Side-chain swaps in a nanobody designed against ribosomal protein L29

The target is 50S ribosomal protein L29 from Xanthobacter.

Target sequence: MTVSLRHQAEEAELDLMEYRDWIEILSGTQDEKARRTPEQLANMRIRLGRKEAIAETLGRLADRADARRAAEQGSTAA

Starting nanobody, numbered sequentially along the chain like the target: QVQLVESGGGLVQAGGSLRLSCAASGRTLSRFDVGWFRQAPGKEREIVGAIRAIDGSTYYADSVRGRVTISRDYAQNTVYLQMNSLKPEDTAVYYCAAVPPFPEDLVLIPDVYKYWGQGTQVTVSS

Predicted starting complex, target first:
Amino acid sequence: MTVSLRHQAEEAELDLMEYRDWIEILSGTQDEKARRTPEQLANMRIRLGRKEAIAETLGRLADRADARRAAEQGSTAA
Amino acid sequence: QVQLVESGGGLVQAGGSLRLSCAASGRTLSRFDVGWFRQAPGKEREIVGAIRAIDGSTYYADSVRGRVTISRDYAQNTVYLQMNSLKPEDTAVYYCAAVPPFPEDLVLIPDVYKYWGQGTQVTVSS
């Protein structure tokens, strides 16, 4: 089973967006069951930074792979 | 980053049935918990039911239990609310809402829902 770099980058971006949503939701809610302490939110923001780095790295790798593929198509078409 | 559009509302006689649709664009609903809510004039918004992304499990409010079913069609990126045996007190604007699943079960808490549709009116005449 083959998972392309573009697919991996898309999955990392989805994971990142979901985590951003959760930080926003949990920091803004008044509901006692959903509320988080400042320490819990700080820990989530540290994890967010890690997810941002992963998504950025995979995005760059996927962009390079796409550019290499596009250059190969232009070369064979000429 | 997801847009939700409800449809299928209208005027129906008491005892009748109606199926509401919640169509999503931008992102697939397979990665979202989806809740159906309603708001009658002069009343607070209340949950009708929800479906969890992780296992498809459903919750229904006591006021509608046995009369509604939530289902989903991932190919159409749509969640449905089937309502049967409708009563005049079911008259309301119905909304769908979505949120990525959280490890804790928060699906019943309106405050956690981030993406909301604009609503569809259901009117049940006696």

Every structure and effect described here comes from a computational model, not from measurement.

What does F102V do in the nanobody's CDR3 loop?

Prediction: The swap is expected to hurt. F102 rests against the target's W22 and L26, and with valine the model cannot place the nanobody reliably. A short, branched side chain may fit that helical surface poorly. The starting design remains the running best.

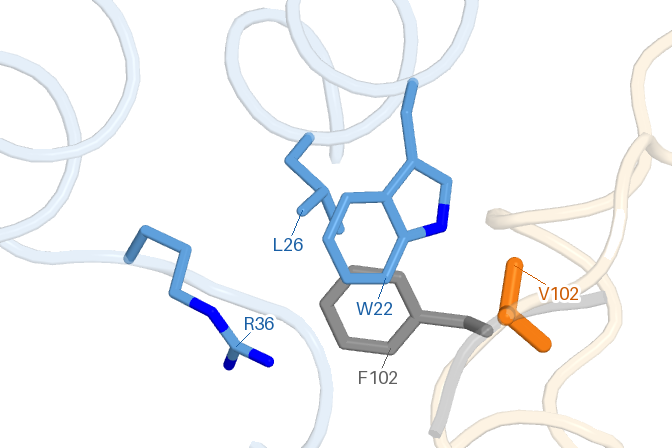
F102V near target W22, L26 and R36, with the old side chain in gray, the new one in orange and target residues in blue. Here and below, any dashes link polar atoms that lie close in one sampled model; the text counts only contacts that most of the models share.

What about F102N, a polar side chain at the same position?

Prediction: This one is tolerated, ranking about level with the running best. Asparagine loses the target's L26 but still lies against W22. Its flat amide may suit the tryptophan ring better than valine's branches do, so hydrophobicity alone seems a poor guide here. F102 stays.

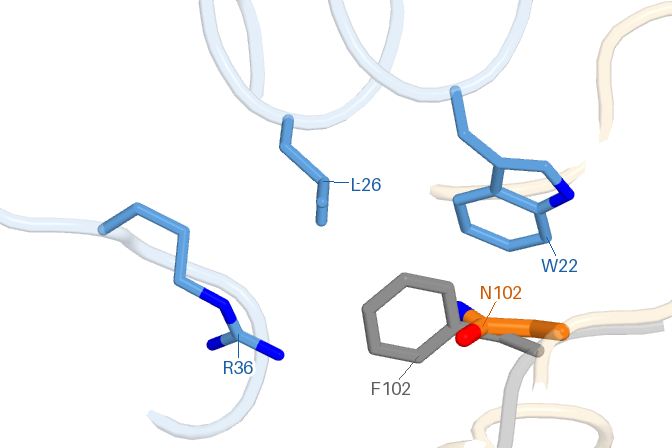
F102N with target W22, L26 and R36.

How does E104D, which shortens an acidic CDR3 side chain, compare?

Prediction: The ranking hardly moves. E104 forms a salt bridge with R36 in a target loop, while aspartate finds no lasting partner. The bridge from nanobody R27 to target E18 also disappears. Neither pair seems essential, and the swap is not adopted.

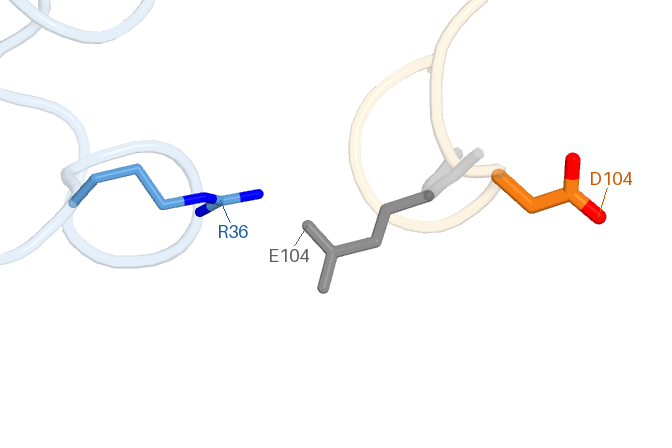
E104D with target R36.

Does K114R, trading one positive CDR3 residue for another, make a difference?

Prediction: Binding is expected to stay much the same. Arginine keeps lysine's salt bridges to the target's D21 and E24, still leans on D21, and also reaches I25. The added contact brings no evident benefit, so K114 remains.

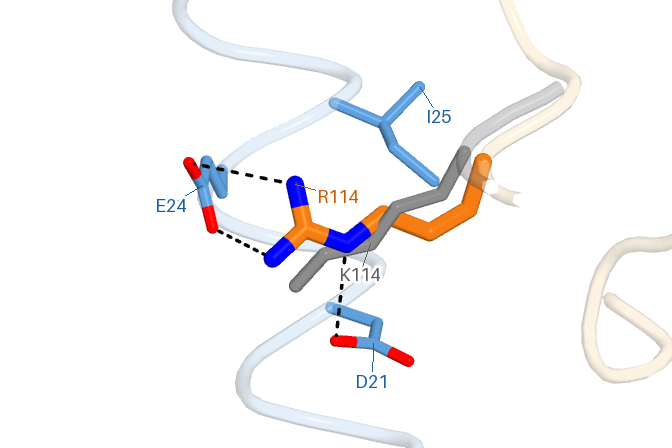
K114R with target D21, E24 and I25.

And if K114N removes that charge?

Prediction: The neutral side chain is also tolerated. Asparagine touches the target's I25 but gives up both salt bridges, and nanobody R27 loses its bridge to target E18. Exposed charge pairs often contribute little because water competes for both partners, which may apply here. The running best is unchanged.

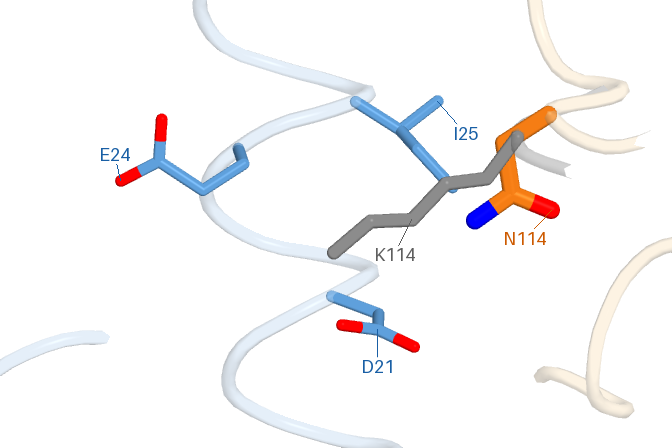
K114N with target D21, E24 and I25.

What happens when D111Y puts an aromatic ring into CDR3?

Prediction: The design is less likely to bind, by the model. D111 hydrogen-bonds to T29 in a target loop, and the tyrosine variant has no dependable docked position. The ring may be unable to reproduce that polar contact. D111 is kept.

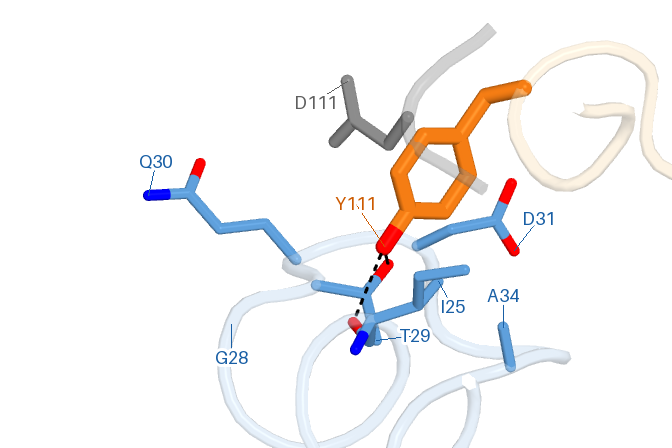
D111Y beside target I25, G28, T29, Q30, D31 and A34.

How does V99I, adding one carbon in CDR3, fare?

Prediction: It is advantageous. Valine and isoleucine both sit against the target's W22, so the partner is the same. The longer hydrophobic side chain may fill the space beside the ring more snugly, though the contacts alone do not show why it helps. V99I enters the running best.

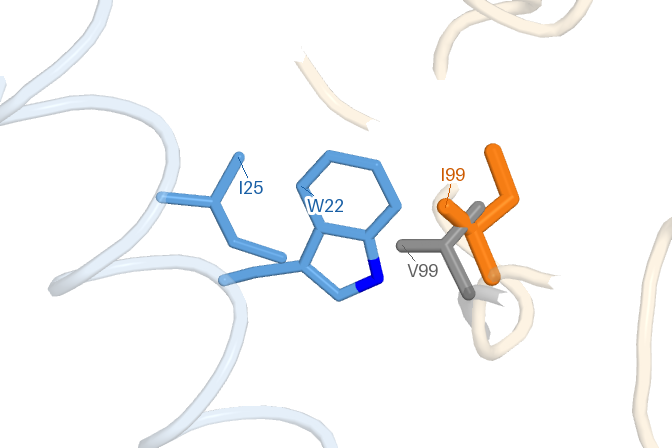
V99I with target W22 and I25.

What is the effect of P101V, two positions further along CDR3?

Prediction: The swap is predicted to boost binding. P101 touches the target's E18 and hydrogen-bonds through its backbone to W22. Valine keeps the bond and loses the E18 contact, which does not explain a gain. Removing proline's ring might let the loop settle more comfortably. The running best now carries V99I/P101V.

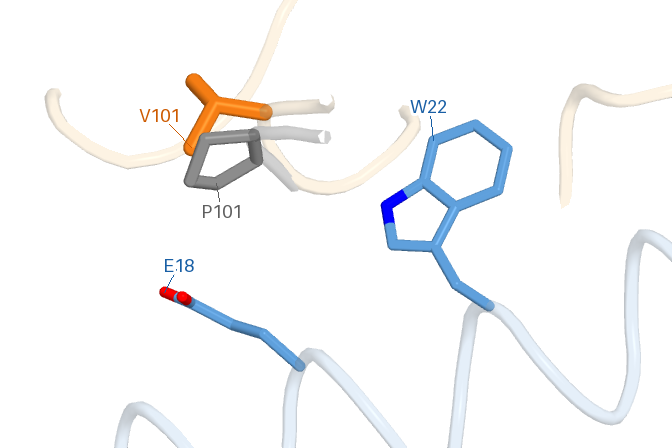
P101V with target E18 and W22.

What does the larger ring system of F102W do in this CDR3?

Prediction: The design ranks better. Phenylalanine contacts the target's W22 and L26, whereas tryptophan keeps W22 and trades L26 for Y19 and M44. Nanobody D111 also gains a hydrogen bond to the backbone of target D31. The broad indole probably covers more of this aromatic and hydrophobic patch. The running best becomes V99I/P101V/F102W.

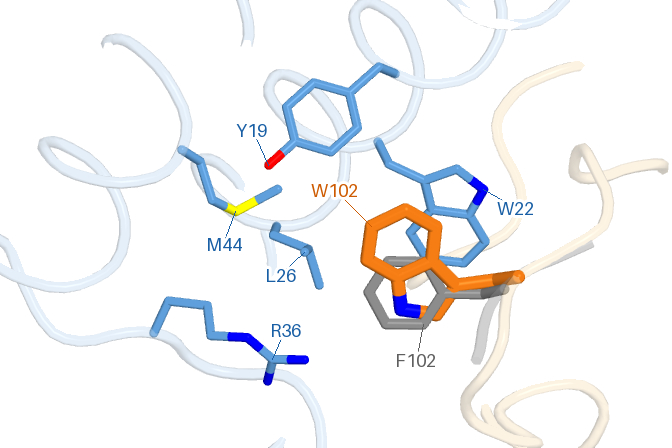
F102W among target Y19, W22, L26, R36 and M44.

How does the neighboring CDR3 proline respond to P100V?

Prediction: The swap is severely damaging. P100 nestles against the target's E18, D21 and W22, with a backbone hydrogen bond to W22. Valine loses only D21 locally, but the changes spread. Nanobody R27 switches from target D21 to E18, R31 loses target E11, and D111 loses the backbone of target Q30. Proline's rigidity may hold the wider interface in register, and P100 stays.

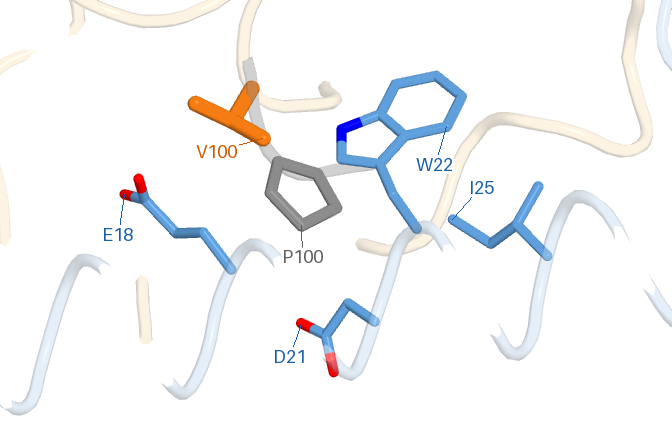
P100V with target E18, D21, W22 and I25.

What comes of L106F, a bulkier hydrophobic residue in CDR3?

Prediction: The variant ranks far worse. L106 is another side chain pressed against the target's W22 in the running best, and with phenylalanine no convincing complex emerges. The space around W22 may be too tight for a rigid ring at this position. Leucine is retained.

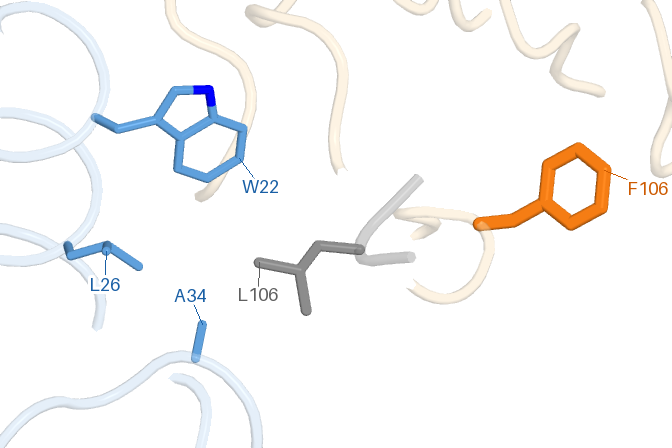
L106F laid onto the earlier design's pose, with target W22, L26 and A34.

Does the neutral amide of D111Q change anything in CDR3?

Prediction: It is tolerated, with no real gain or loss. By now D111 rests on the target's T29 and hydrogen-bonds to it and to the backbone of Q30 and D31. Glutamine preserves these bonds while leaning on D31 instead. Hydrogen bonding seems to matter more here than negative charge. The running best keeps D111.

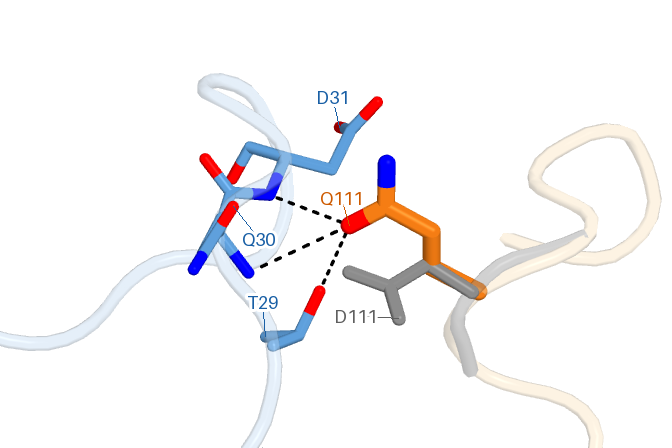
D111Q with target T29, Q30 and D31.

Over in CDR1, what does R31S do?

Prediction: It is expected to diminish binding sharply. R31 lies along the target's L14 and forms salt bridges with E11 and E18. Serine only grazes L14 and E18, and nanobody D111 loses its bond to the backbone of target D31. Arginine's length and charge together appear to suit this acidic stretch of helix, and it stays.

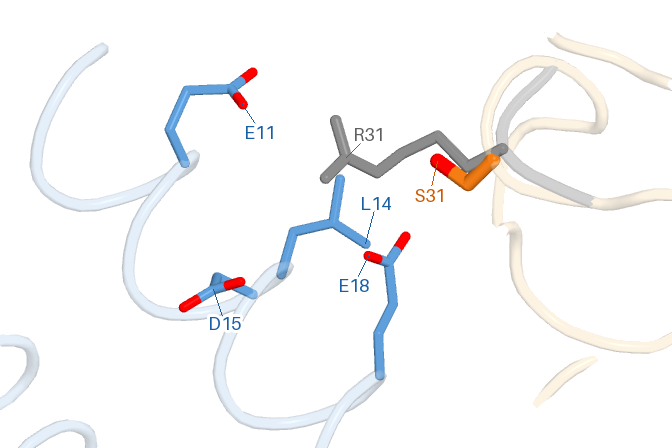
R31S with target E11, L14, D15 and E18.

How does Y115H, a smaller ring at the end of CDR3, compare?

Prediction: The swap is expected to hurt. Y115 both touches and hydrogen-bonds to the target's D21, while histidine holds no stable contact. Nanobody K114 also stops resting on D21, and D111 loses the backbone of target D31. Histidine is probably too short to stand in for tyrosine's hydroxyl, so Y115 remains.

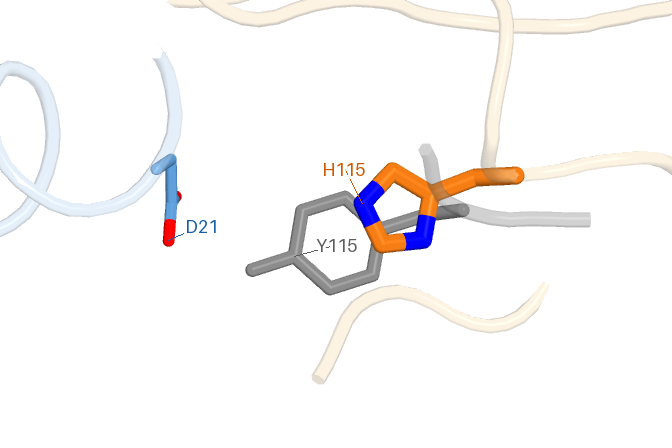
Y115H with target D21.

Back in the middle of the interface, what about P100N?

Prediction: It ranks worse than the running best. Asparagine keeps the target's E18 and the backbone bond to W22, but lacks proline's packing against D21 and W22. Nanobody I99 picks up target I25, R27 again shifts from target D21 to E18, and D111 loses both bonds to the target backbone. As with valine, the disturbance suggests a role for proline in shaping the loop. P100 is kept.

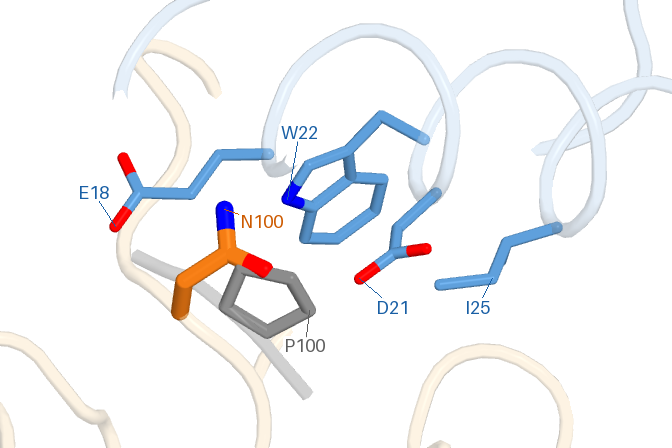
P100N with target E18, D21, W22 and I25.

What does D111Y do now that V99I/P101V/F102W are in place?

Prediction: The design is much less likely to bind, by the model. Aspartate's hydrogen bonds to the target's T29 and the backbone of Q30 and D31 give way to glancing contacts with T29 and Q30. Since glutamine is tolerated and tyrosine hurts in both backgrounds, this loop seems to favor a slim polar partner. The swap is dropped.

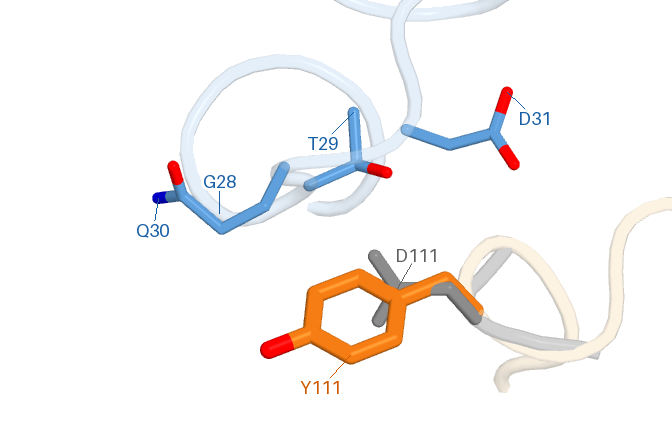
D111Y with target G28, T29, Q30 and D31.

How does a negative charge in CDR3, through P100D, play out?

Prediction: It is heavily damaging, and the model settles on no trustworthy binding arrangement. Aspartate replaces a proline that lies against the target's W22 and acidic E18 and D21. Charge repulsion may compound the loss of the ring, whose removal also hurts with neutral replacements. The running best holds.

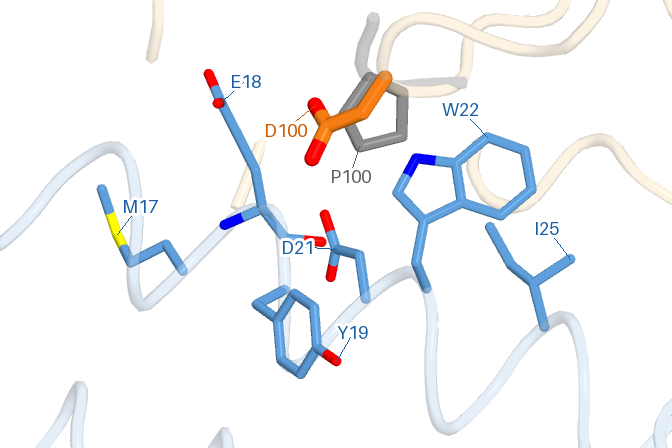
P100D laid onto the earlier design's pose, with target M17, E18, Y19, D21, W22 and I25.

What happens with W102Y, one CDR3 aromatic for another?

Prediction: Binding is expected to fall steeply. Tyrosine returns to the target's W22 and L26, the partners phenylalanine has, and gives up Y19 and M44. Nanobody R27 gains a contact with target M17, while R31 loses its bridge to target E11. Tryptophan's advantage seems to lie in its particular shape and reach. W102 stays.

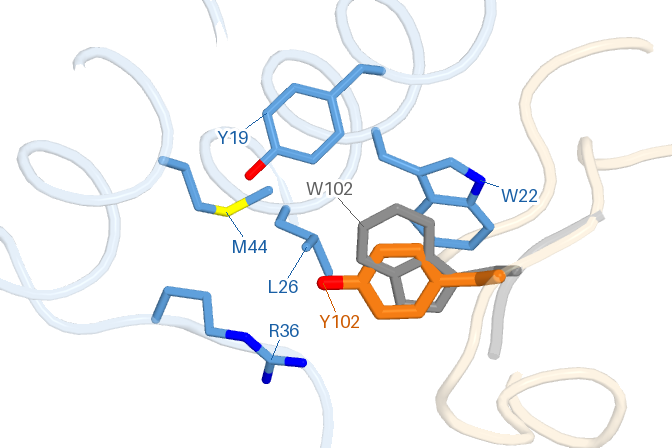
W102Y among target Y19, W22, L26, R36 and M44.

The best design overall carries V99I/P101V/F102W. It ranks far better than the start, and the model is moderately confident in its interface.

Final sequence: QVQLVESGGGLVQAGGSLRLSCAASGRTLSRFDVGWFRQAPGKEREIVGAIRAIDGSTYYADSVRGRVTISRDYAQNTVYLQMNSLKPEDTAVYYCAAIPVWPEDLVLIPDVYKYWGQGTQVTVSS

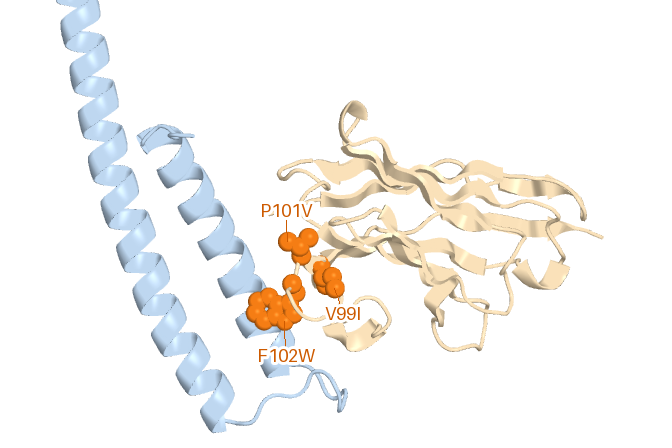
The whole final complex, with the target in pale blue, the nanobody in pale orange and the side chains that differ from the start as orange spheres.

So what does this target want from a binder? The predictions favor a close hydrophobic fit around its W22, supplied by the nanobody's I99, P100, W102 and L106. Tryptophan does best of the residues tried at 102, extending the contact to target Y19 and M44. Valine is preferred to proline at nanobody position 101, yet every replacement tried for P100 is predicted to hurt.

Around that core, the model favors a long, positive side chain at nanobody position 31 for target E11, L14 and E18, and tyrosine at 115 for target D21. At 111 it favors aspartate or glutamine, which hydrogen-bond to the target loop from T29 to D31. The salt bridges from nanobody E104 and K114 look more dispensable. I109 against target D31 and K33, and V112 against target I25, complete the CDR3 contacts but are untested.

The predictions argue against valine or tyrosine at nanobody position 102, phenylalanine at 106, tyrosine at 111, and shortening the side chain to serine at 31 or histidine at 115. Above all, they favor keeping the proline at 100 and keeping negative charge out of that spot between the target's E18 and D21.